# Mutating a minibinder against a Psychromonas terminase

A lone cysteine sits among the leucines, methionines and other residues of a largely helical site on the target, a terminase from Psychromonas. The sequence used here may represent just one domain of the protein.

Target: MSTDHKYNISNIAEMLGFGRDTVRKRIKAAGLPKAGREGNADLYYLKDAAVALLGNTGSTGSAVDPNKMKPGDRRAWYQSENERLKFELETSVLCLAEEVRTQFSNLAKPMIAELEILPDILERDCGLSPDAVSMVQSKIDDLRNNIAQAVENL

Starting binder, 93 residues: MDERAFRAAERLAERFRRRVGDPGSPEAAVRFHALKYLAYMAASLVSLLYELGSDAGAEAVREFFRRQLAEVGLEDAADDFDEMLREFLRELR

The predicted pose of the binder on its target:
Amino acid sequence: MSTDHKYNISNIAEMLGFGRDTVRKRIKAAGLPKAGREGNADLYYLKDAAVALLGNTGSTGSAVDPNKMKPGDRRAWYQSENERLKFELETSVLCLAEEVRTQFSNLAKPMIAELEILPDILERDCGLSPDAVSMVQSKIDDLRNNIAQAVENL
Amino acid sequence: MDERAFRAAERLAERFRRRVGDPGSPEAAVRFHALKYLAYMAASLVSLLYELGSDAGAEAVREFFRRQLAEVGLEDAADDFDEMLREFLRELR
Repeated sequence: MSTDHKYNISNIAEMLGFGRDTVRKRIKAAGLPKAGREGNADLYYLKDAAVALLGNTGSTGSAVDPNKMKPGDRRAWYQSENERLKFELETSVLCLAEEVRTQFSNLAKPMIAELEILPDILERDCGLSPDAVSMVQSKIDDLRNNIAQAVENL
Repeated sequence: MDERAFRAAERLAERFRRRVGDPGSPEAAVRFHALKYLAYMAASLVSLLYELGSDAGAEAVREFFRRQLAEVGLEDAADDFDEMLREFLRELR
């Protein structure tokens, strides 16, 4: 049974995307009990550390309301979705940031790669004009970049 | 245009969540968020191809993203996905 994994502060910082000193300060301020030791390092449950780092019960979501989004706010929407995913994982029974990042990257990387060939498919198979292909390519480049950034920032 | 695509993606996600429940694991949560990204991309590209007058292109994009749903383990969202695109296209008219 691999539940309730214990991690040192450096691993927690890497998994949750915080600075090591930030994690240490928040763990100390929250008074988290040690979950164990490995060598010279104290270990803590990732779930407890995530709660300590967020600390604010009003942070149930930083979701951007799509109905109020201006044109061109695609980046803000992607960032909002990343924050929503992080929050949902922090409130779940098992919160393994490294596993989440790996799973999302494994889903997203093939999508990004396939988007690169879609303009050629549309031109060849659907007969798009050169101007239409250029517009499609520009949109696909935007979508690809937004997904790539979402993967990197998760 | 982007606003409508964002709304379409959120509606699909909400419809799917109502049907299958909230995600109960990190793995399910990741797939749920992938659904939102796929829906937004599909709506955005279908809308563009519709405006360019390419019905064949819009259909090719729809089929492309349906394949992506299956490859990421979201084949049970395929009917919801198709309904989302039909509703979205009606809103563009």

None of these binders has been made or assayed, so all structures and binding effects are predictions. The binder meets the target mainly through its second and third helices. Each candidate is built from the running best, initially the starting binder, and compared with it.

## Glu10→Gln and Leu45→Ser

With Glu10→Gln and Leu45→Ser, predicted binding suffers. Gln10 removes a like-charge approach to the target's Glu81. However, Leu45 in helix 2 lies against target Lys139, Ile140 and Leu143, which serine only grazes. Losing this nonpolar cover probably outweighs any electrostatic relief.

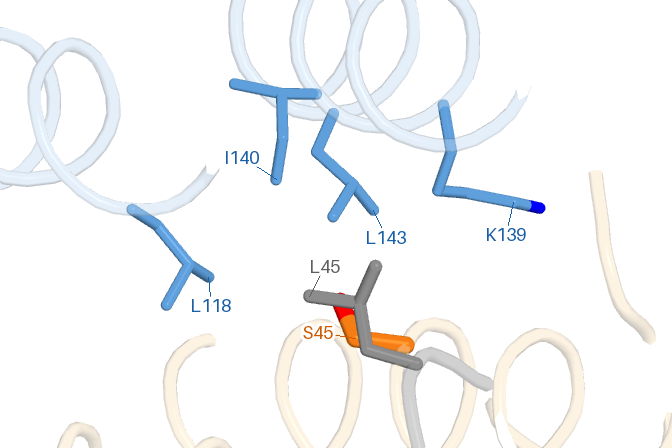
Leu45→Ser near target Lys139, Ile140 and Leu143, with the old side chain gray, the new one orange and target residues blue. In every panel, a dashed line is a polar contact in that particular model; the discussion ignores those that don't recur across predictions.

## Met41→Phe and Gln68→Val

The binder bearing Met41→Phe and Gln68→Val is predicted to stick less well than the running best. Met41 in helix 2 meets target Leu143 and Ile147; phenylalanine keeps Leu143 but trades Ile147 for Leu115, Lys139 and Ile140. The binder shifts and its Tyr40 loses Leu143, suggesting that the rigid ring crowds its neighbors. Either residue at 68 only brushes the target.

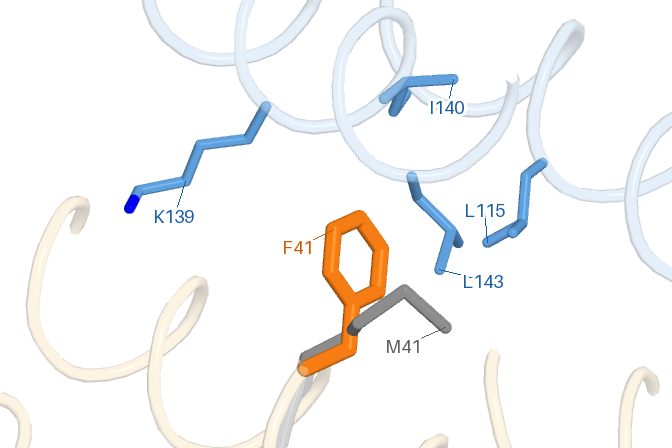
Met41→Phe near target Leu115, Lys139, Ile140 and Leu143, with the old binder superimposed on the new pose.

## Leu52→Tyr and Ala56→Trp

Next to the running best, the Leu52→Tyr, Ala56→Trp variant is predicted to bind worse. Position 52 still touches target Ala132 and Met135, and position 56 still touches Cys126. The large rings find no new partners, but the contacts do not explain the decline.

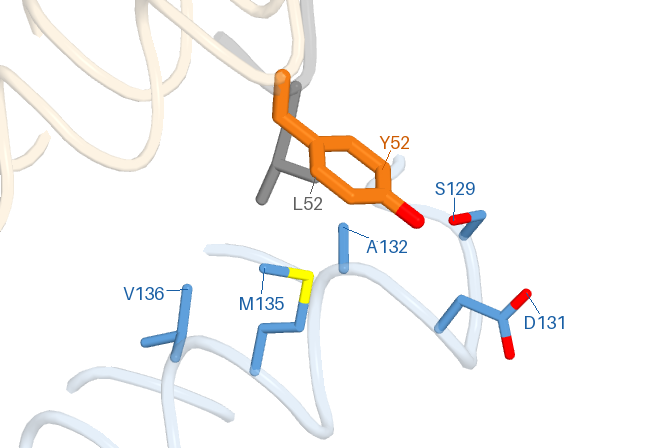
Leu52→Tyr near target Ala132, Met135 and Val136.

## Phe16→Asn and Met41→Ala

The Phe16→Asn and Met41→Ala changes together help predicted binding. Position 16, in helix 1, has no lasting target contact before or after. Ala41 gives up target Ile147 but retains Leu143. The binder resettles, bringing its Pro26, Ala29 and His33 against target Glu99, Val100 and Phe104, respectively. A smaller residue at 41 may let helix 2 seat better, although Asn16 could contribute indirectly. This candidate becomes the running best.

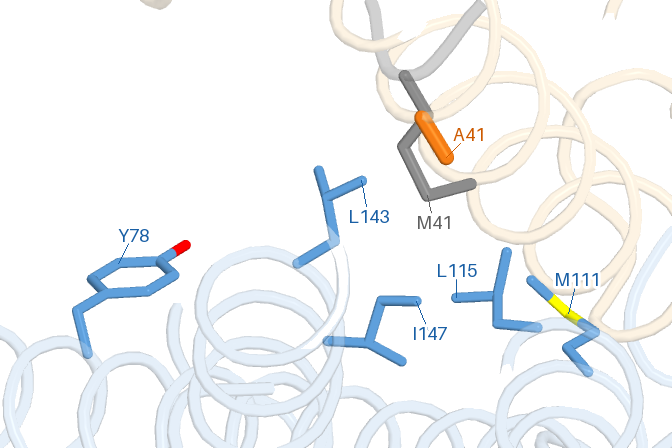
Met41→Ala near target Met111, Leu115, Leu143 and Ile147.

## Asp55→Pro and Val72→Ala

The Asp55→Pro, Val72→Ala variant is expected to bind less strongly than the running best. Shortening Val72 in helix 3 removes its contact with target Leu107. Position 55 stays clear of the target, but proline restricts the backbone and could disturb the same helix. Either mutation might be responsible.

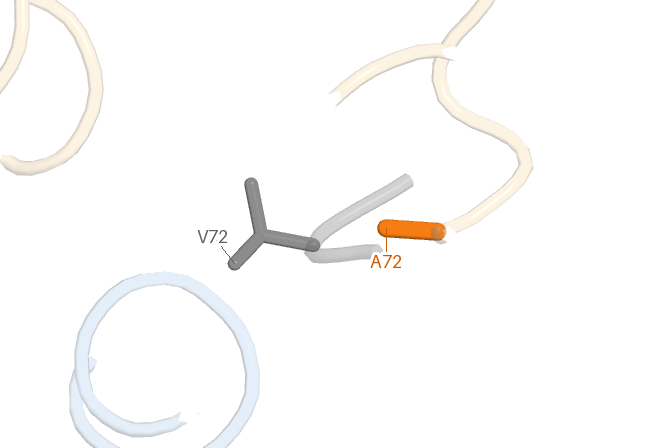
Val72→Ala with the old binder superimposed on the new pose and no target residue near enough to draw.

## Asp22→Pro and Glu51→Pro

In the Asp22→Pro, Glu51→Pro variant, the modelled interaction is weakened. Neither position engages the target consistently, yet binder Leu45 loses target Ile140 and binder Leu48 loses Lys139. Position 22 is in a loop, whereas 51 lies in helix 2, where proline's lack of a backbone hydrogen-bond donor may distort the binding face.

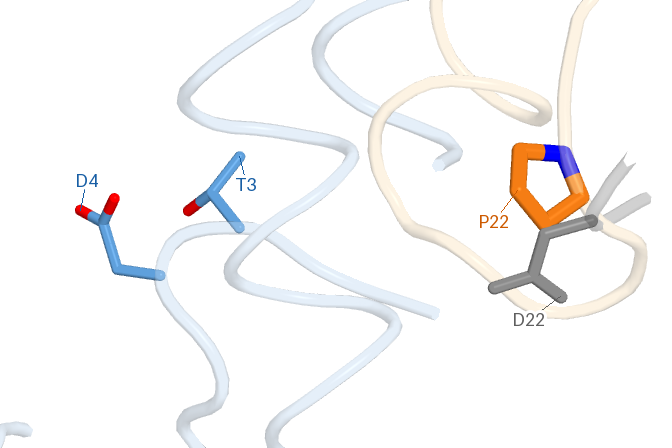
Asp22→Pro near target Thr3 and Asp4.

## Leu38→His and Ala56→Glu

With Leu38→His and Ala56→Glu, computed binding suffers. Position 38 in helix 2 keeps its contact with target Met111, and position 56 keeps Cys126, while the binder moves. Both replacements bring polar groups to sulfur-bearing side chains, which might carry a cost in displaced water, but this pair cannot show which matters.

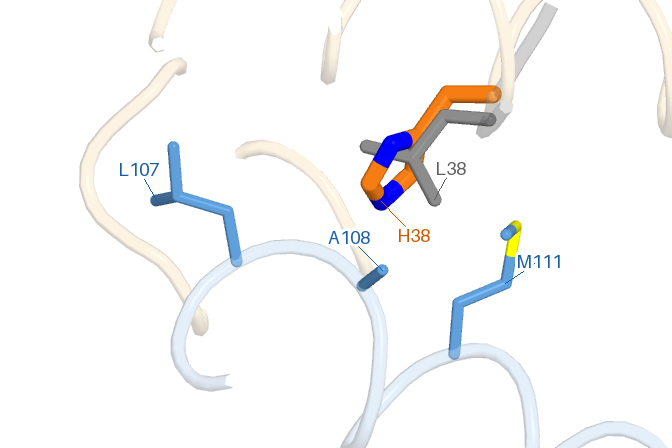
Leu38→His near target Leu107, Ala108 and Met111, with the old binder superimposed on the new pose.

## Pro26→Ala and Asp76→Ala

The binder bearing Pro26→Ala and Asp76→Ala is predicted to hold the target less well than the running best. Pro26 rests against target Glu99, and alanine loses that contact; position 76 has none to lose. Proline suits the first turn of a helix, so it may help set the start of helix 2.

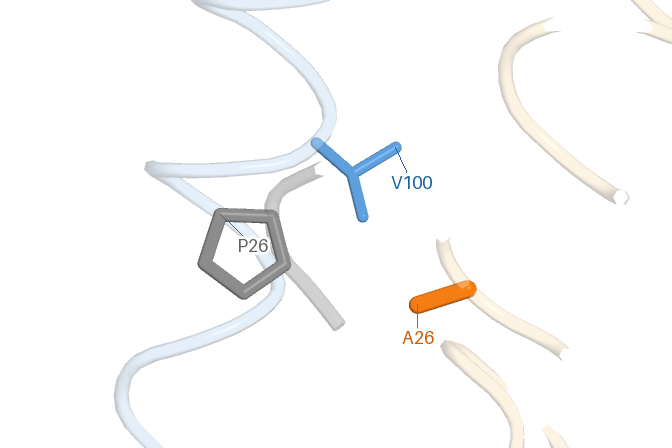
Pro26→Ala near target Val100, with the old binder superimposed on the new pose.

## Ser25→Ala and Val30→Ser

Next to the running best, the Ser25→Ala, Val30→Ser variant is expected to bind worse. Ser30 still meets target Val100 and Gln103 but offers less nonpolar surface than valine. Position 25 remains outside the interface, although a serine just before a helix often caps it, which alanine cannot do.

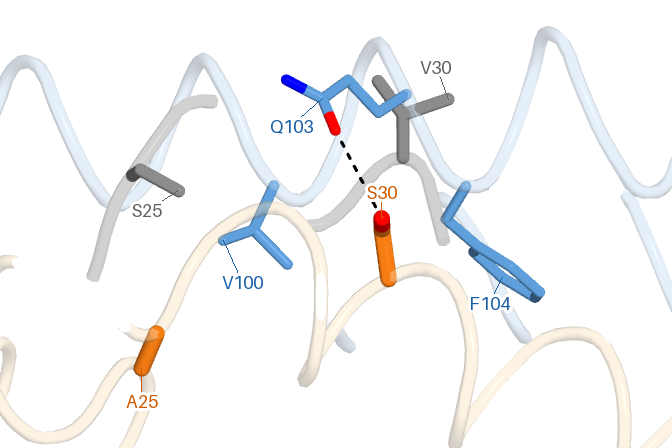
Val30→Ser and Ser25→Ala near target Val100, Gln103 and Phe104, with the old binder superimposed on the new pose.

## Pro26→Leu and Ala34→Arg

The Pro26→Leu and Ala34→Arg changes hurt predicted binding badly. Leu26 retains target Glu99 and Arg34 retains Leu107, but the binder shifts, and its Ala29 and Val30 both leave target Val100. A long, charged arginine is plausibly a poor match for leucine, though the loss of proline may also count.

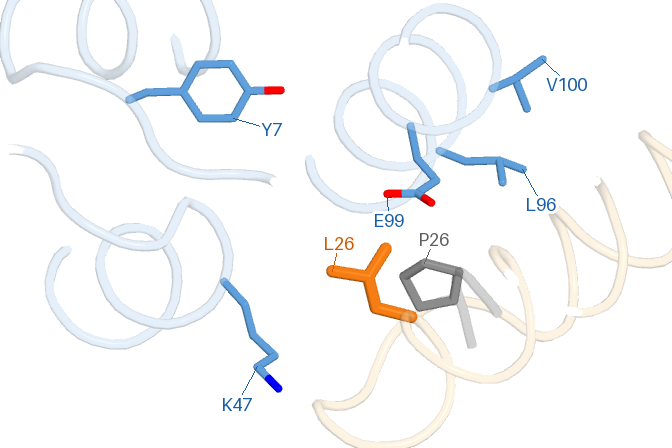
Pro26→Leu near target Leu96, Glu99 and Val100.

## Asp22→Thr and Val30→Phe

The Asp22→Thr, Val30→Phe variant is predicted to bind far less strongly than the running best. The loop position stays off the target. Phe30 touches target Val100 and Gln103, as valine does, but binder Pro26 and Ala29 lose their partners. The ring may wedge this end of helix 2 away.

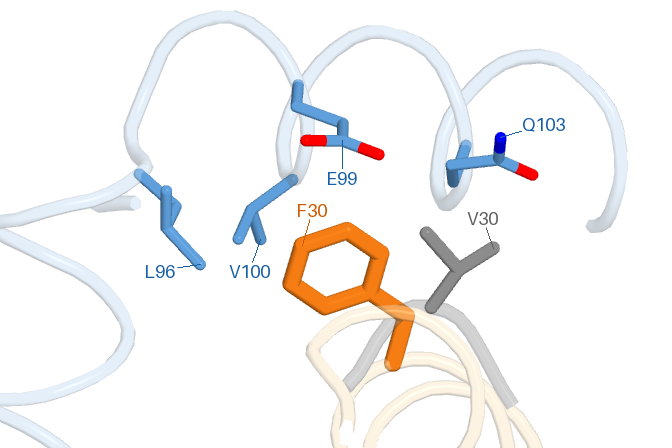
Val30→Phe near target Val100 and Gln103, with the old binder superimposed on the new pose.

## Pro26→Met and Leu52→Ile

In the Pro26→Met, Leu52→Ile variant, the modelled interaction is greatly weakened. Met26 adds target Val100 to its Glu99 contact, while binder Ala29 and Val30 lose Val100, as though displaced. Ile52 keeps target Ala132 and Met135, but branching close to the backbone suits helices less well than leucine's shape does.

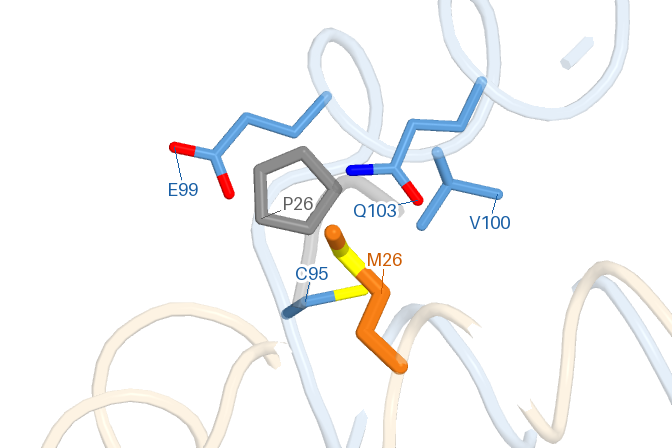
Pro26→Met near target Glu99, Val100 and Gln103, with the old binder superimposed on the new pose.

## Ala29→Gly and Tyr40→Met

With Ala29→Gly and Tyr40→Met, predicted binding suffers severely. Tyr40 lies against target Leu143 and hydrogen-bonds to Asn146; methionine preserves neither interaction. Gly29 loses target Val100 and may loosen helix 2. Both mutations remove contacts, so their shares cannot be separated.

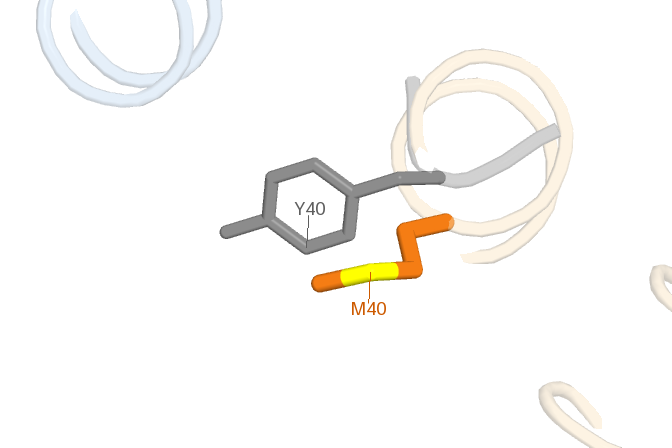
Tyr40→Met with the old binder superimposed on the new pose and no target residue near enough to draw.

## Leu38→His and Val72→Ala

The binder bearing Leu38→His and Val72→Ala is predicted to stick better than the running best. His38 maintains the contact with target Met111, while Ala72 only skims Leu107, which valine touches more fully. Binder Phe65 and Gln68 now also meet Met111, and Tyr37 gains target Phe104. Trimming position 72 may let helix 3 settle around Met111.

Each mutation has already appeared in a losing candidate. Their earlier partners, Ala56→Glu and Asp55→Pro, may have caused those losses, or these two may help only together. Both are carried into the new running best.

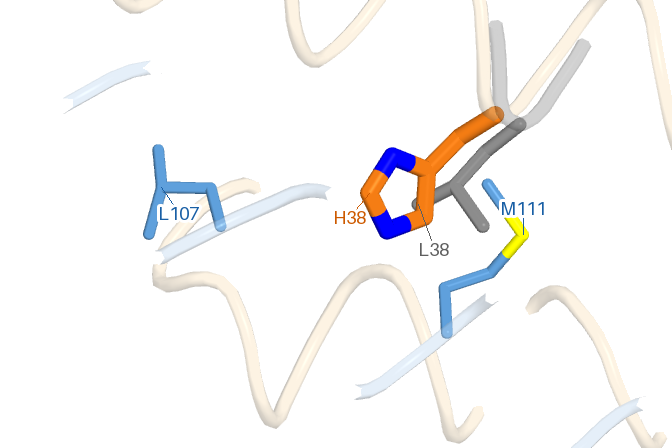
Leu38→His near target Leu107 and Met111.

## Val30→Ile and Leu52→Asn

Next to the running best, the Val30→Ile, Leu52→Asn variant is predicted to bind much worse. Ile30 keeps target Val100 and Gln103 but loses Leu107. Asn52 leaves target Ala132 and scarcely reaches Met135, so its polar amide appears a poor substitute for leucine on this nonpolar patch.

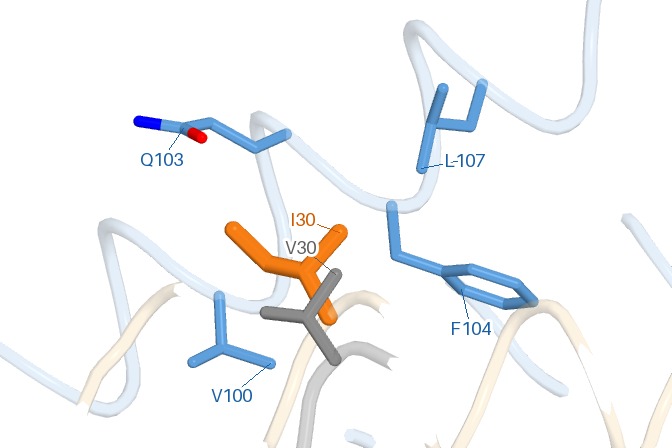
Val30→Ile near target Val100, Gln103, Phe104 and Leu107.

## Leu45→Tyr and Leu49→Ala

The Leu45→Tyr and Leu49→Ala changes sharply hurt predicted binding. Leu45 covers target Lys139, Ile140 and Leu143, and Leu49 meets Leu122 and Leu128. The variant cannot be placed reliably, so its contacts are unknown. Enlarging one leucine while truncating the other may spoil the hydrophobic fit.

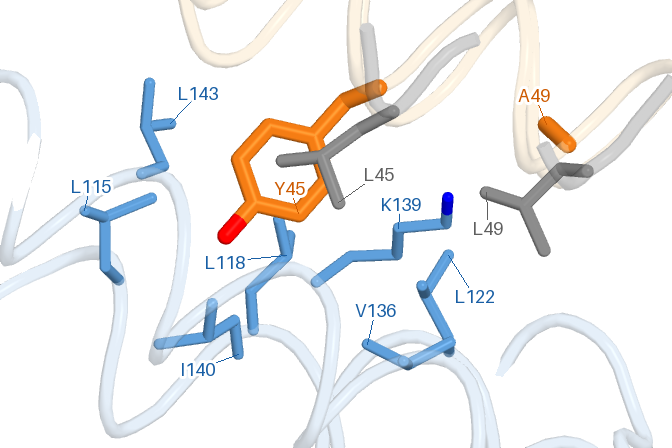
Leu45→Tyr and Leu49→Ala near target Leu122, Lys139, Ile140 and Leu143.

## Ala60→Trp and Val61→Met

The Ala60→Trp, Val61→Met variant is expected to bind far less strongly than the running best. Ala60 in helix 3 just brushes target Leu122 and Cys126, whereas tryptophan reaches Leu118, Ile121 and Cys126. Met61 keeps Leu122 and adds Leu118. However, binder Leu48, Ala56 and Phe64 lose target Met135, Cys126 and Leu115, respectively, suggesting that the added bulk props the surfaces apart.

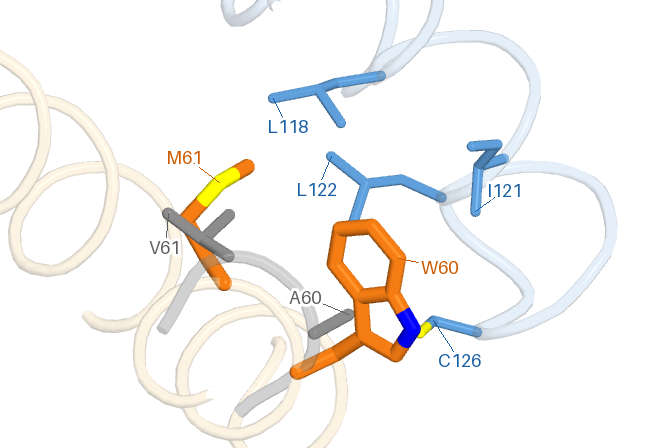
Ala60→Trp and Val61→Met near target Leu118, Ile121, Leu122 and Cys126.

## Ala41→Arg and Ala60→Leu

In the Ala41→Arg, Ala60→Leu variant, the computed interaction is much weakened. Arg41 keeps target Leu143 and reaches Ile112, placing a charge among nonpolar residues. Leu60 presses against target Ile121, Leu122 and Cys126. The binder shifts, its Tyr37 loses Ile147, and its Tyr40 no longer hydrogen-bonds to Asn146. Crowding at either position could account for this.

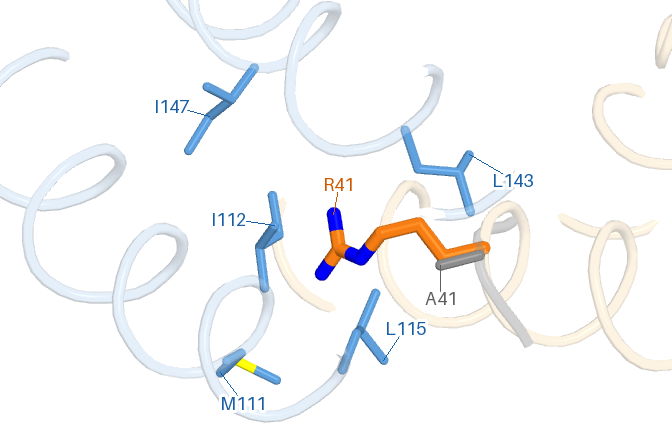
Ala41→Arg near target Ile112, Leu143 and Ile147.

## The resulting design

The overall best carries Phe16→Asn, Leu38→His, Met41→Ala and Val72→Ala. It is predicted to bind far better than the starting binder, and its interface is modelled with confidence.

Final binder: MDERAFRAAERLAERNRRRVGDPGSPEAAVRFHALKYHAYAAASLVSLLYELGSDAGAEAVREFFRRQLAEAGLEDAADDFDEMLREFLRELR

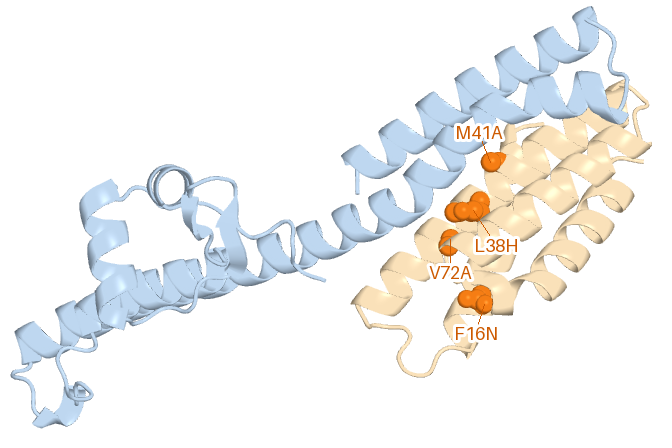
The final complex, with the target pale blue, the binder pale orange and side chains that differ from the start shown as orange spheres.

## What the target wants

The predictions favor a closely fitted, mostly nonpolar face on helix 2. Binder leucines 45, 48, 49 and 52 cover the target from Leu122 and Leu128 across Met135 to Leu143. Aromatic Tyr37 meets target Phe104, Ile147 and Ala150, while Tyr40 combines a ring against Leu143 with a hydrogen bond to Asn146. Compact Pro26, Val30 and Ala34 suit the target stretch from Leu96 to Leu107. From helix 3, Val61 meets target Leu122, and Phe64 and Phe65 cover Leu115. Binder His38 is accommodated beside target Met111, at least alongside Ala72.

Because every candidate changes two positions, lessons about single residues remain inferences. The predictions favor alanine at binder positions 41, 56 and 60. They argue against bulk or charge at 34, 41 and 56, larger residues at 30 and 60, replacing Pro26 or the leucines at 45, 49 and 52, and introducing proline or glycine within the binding helices.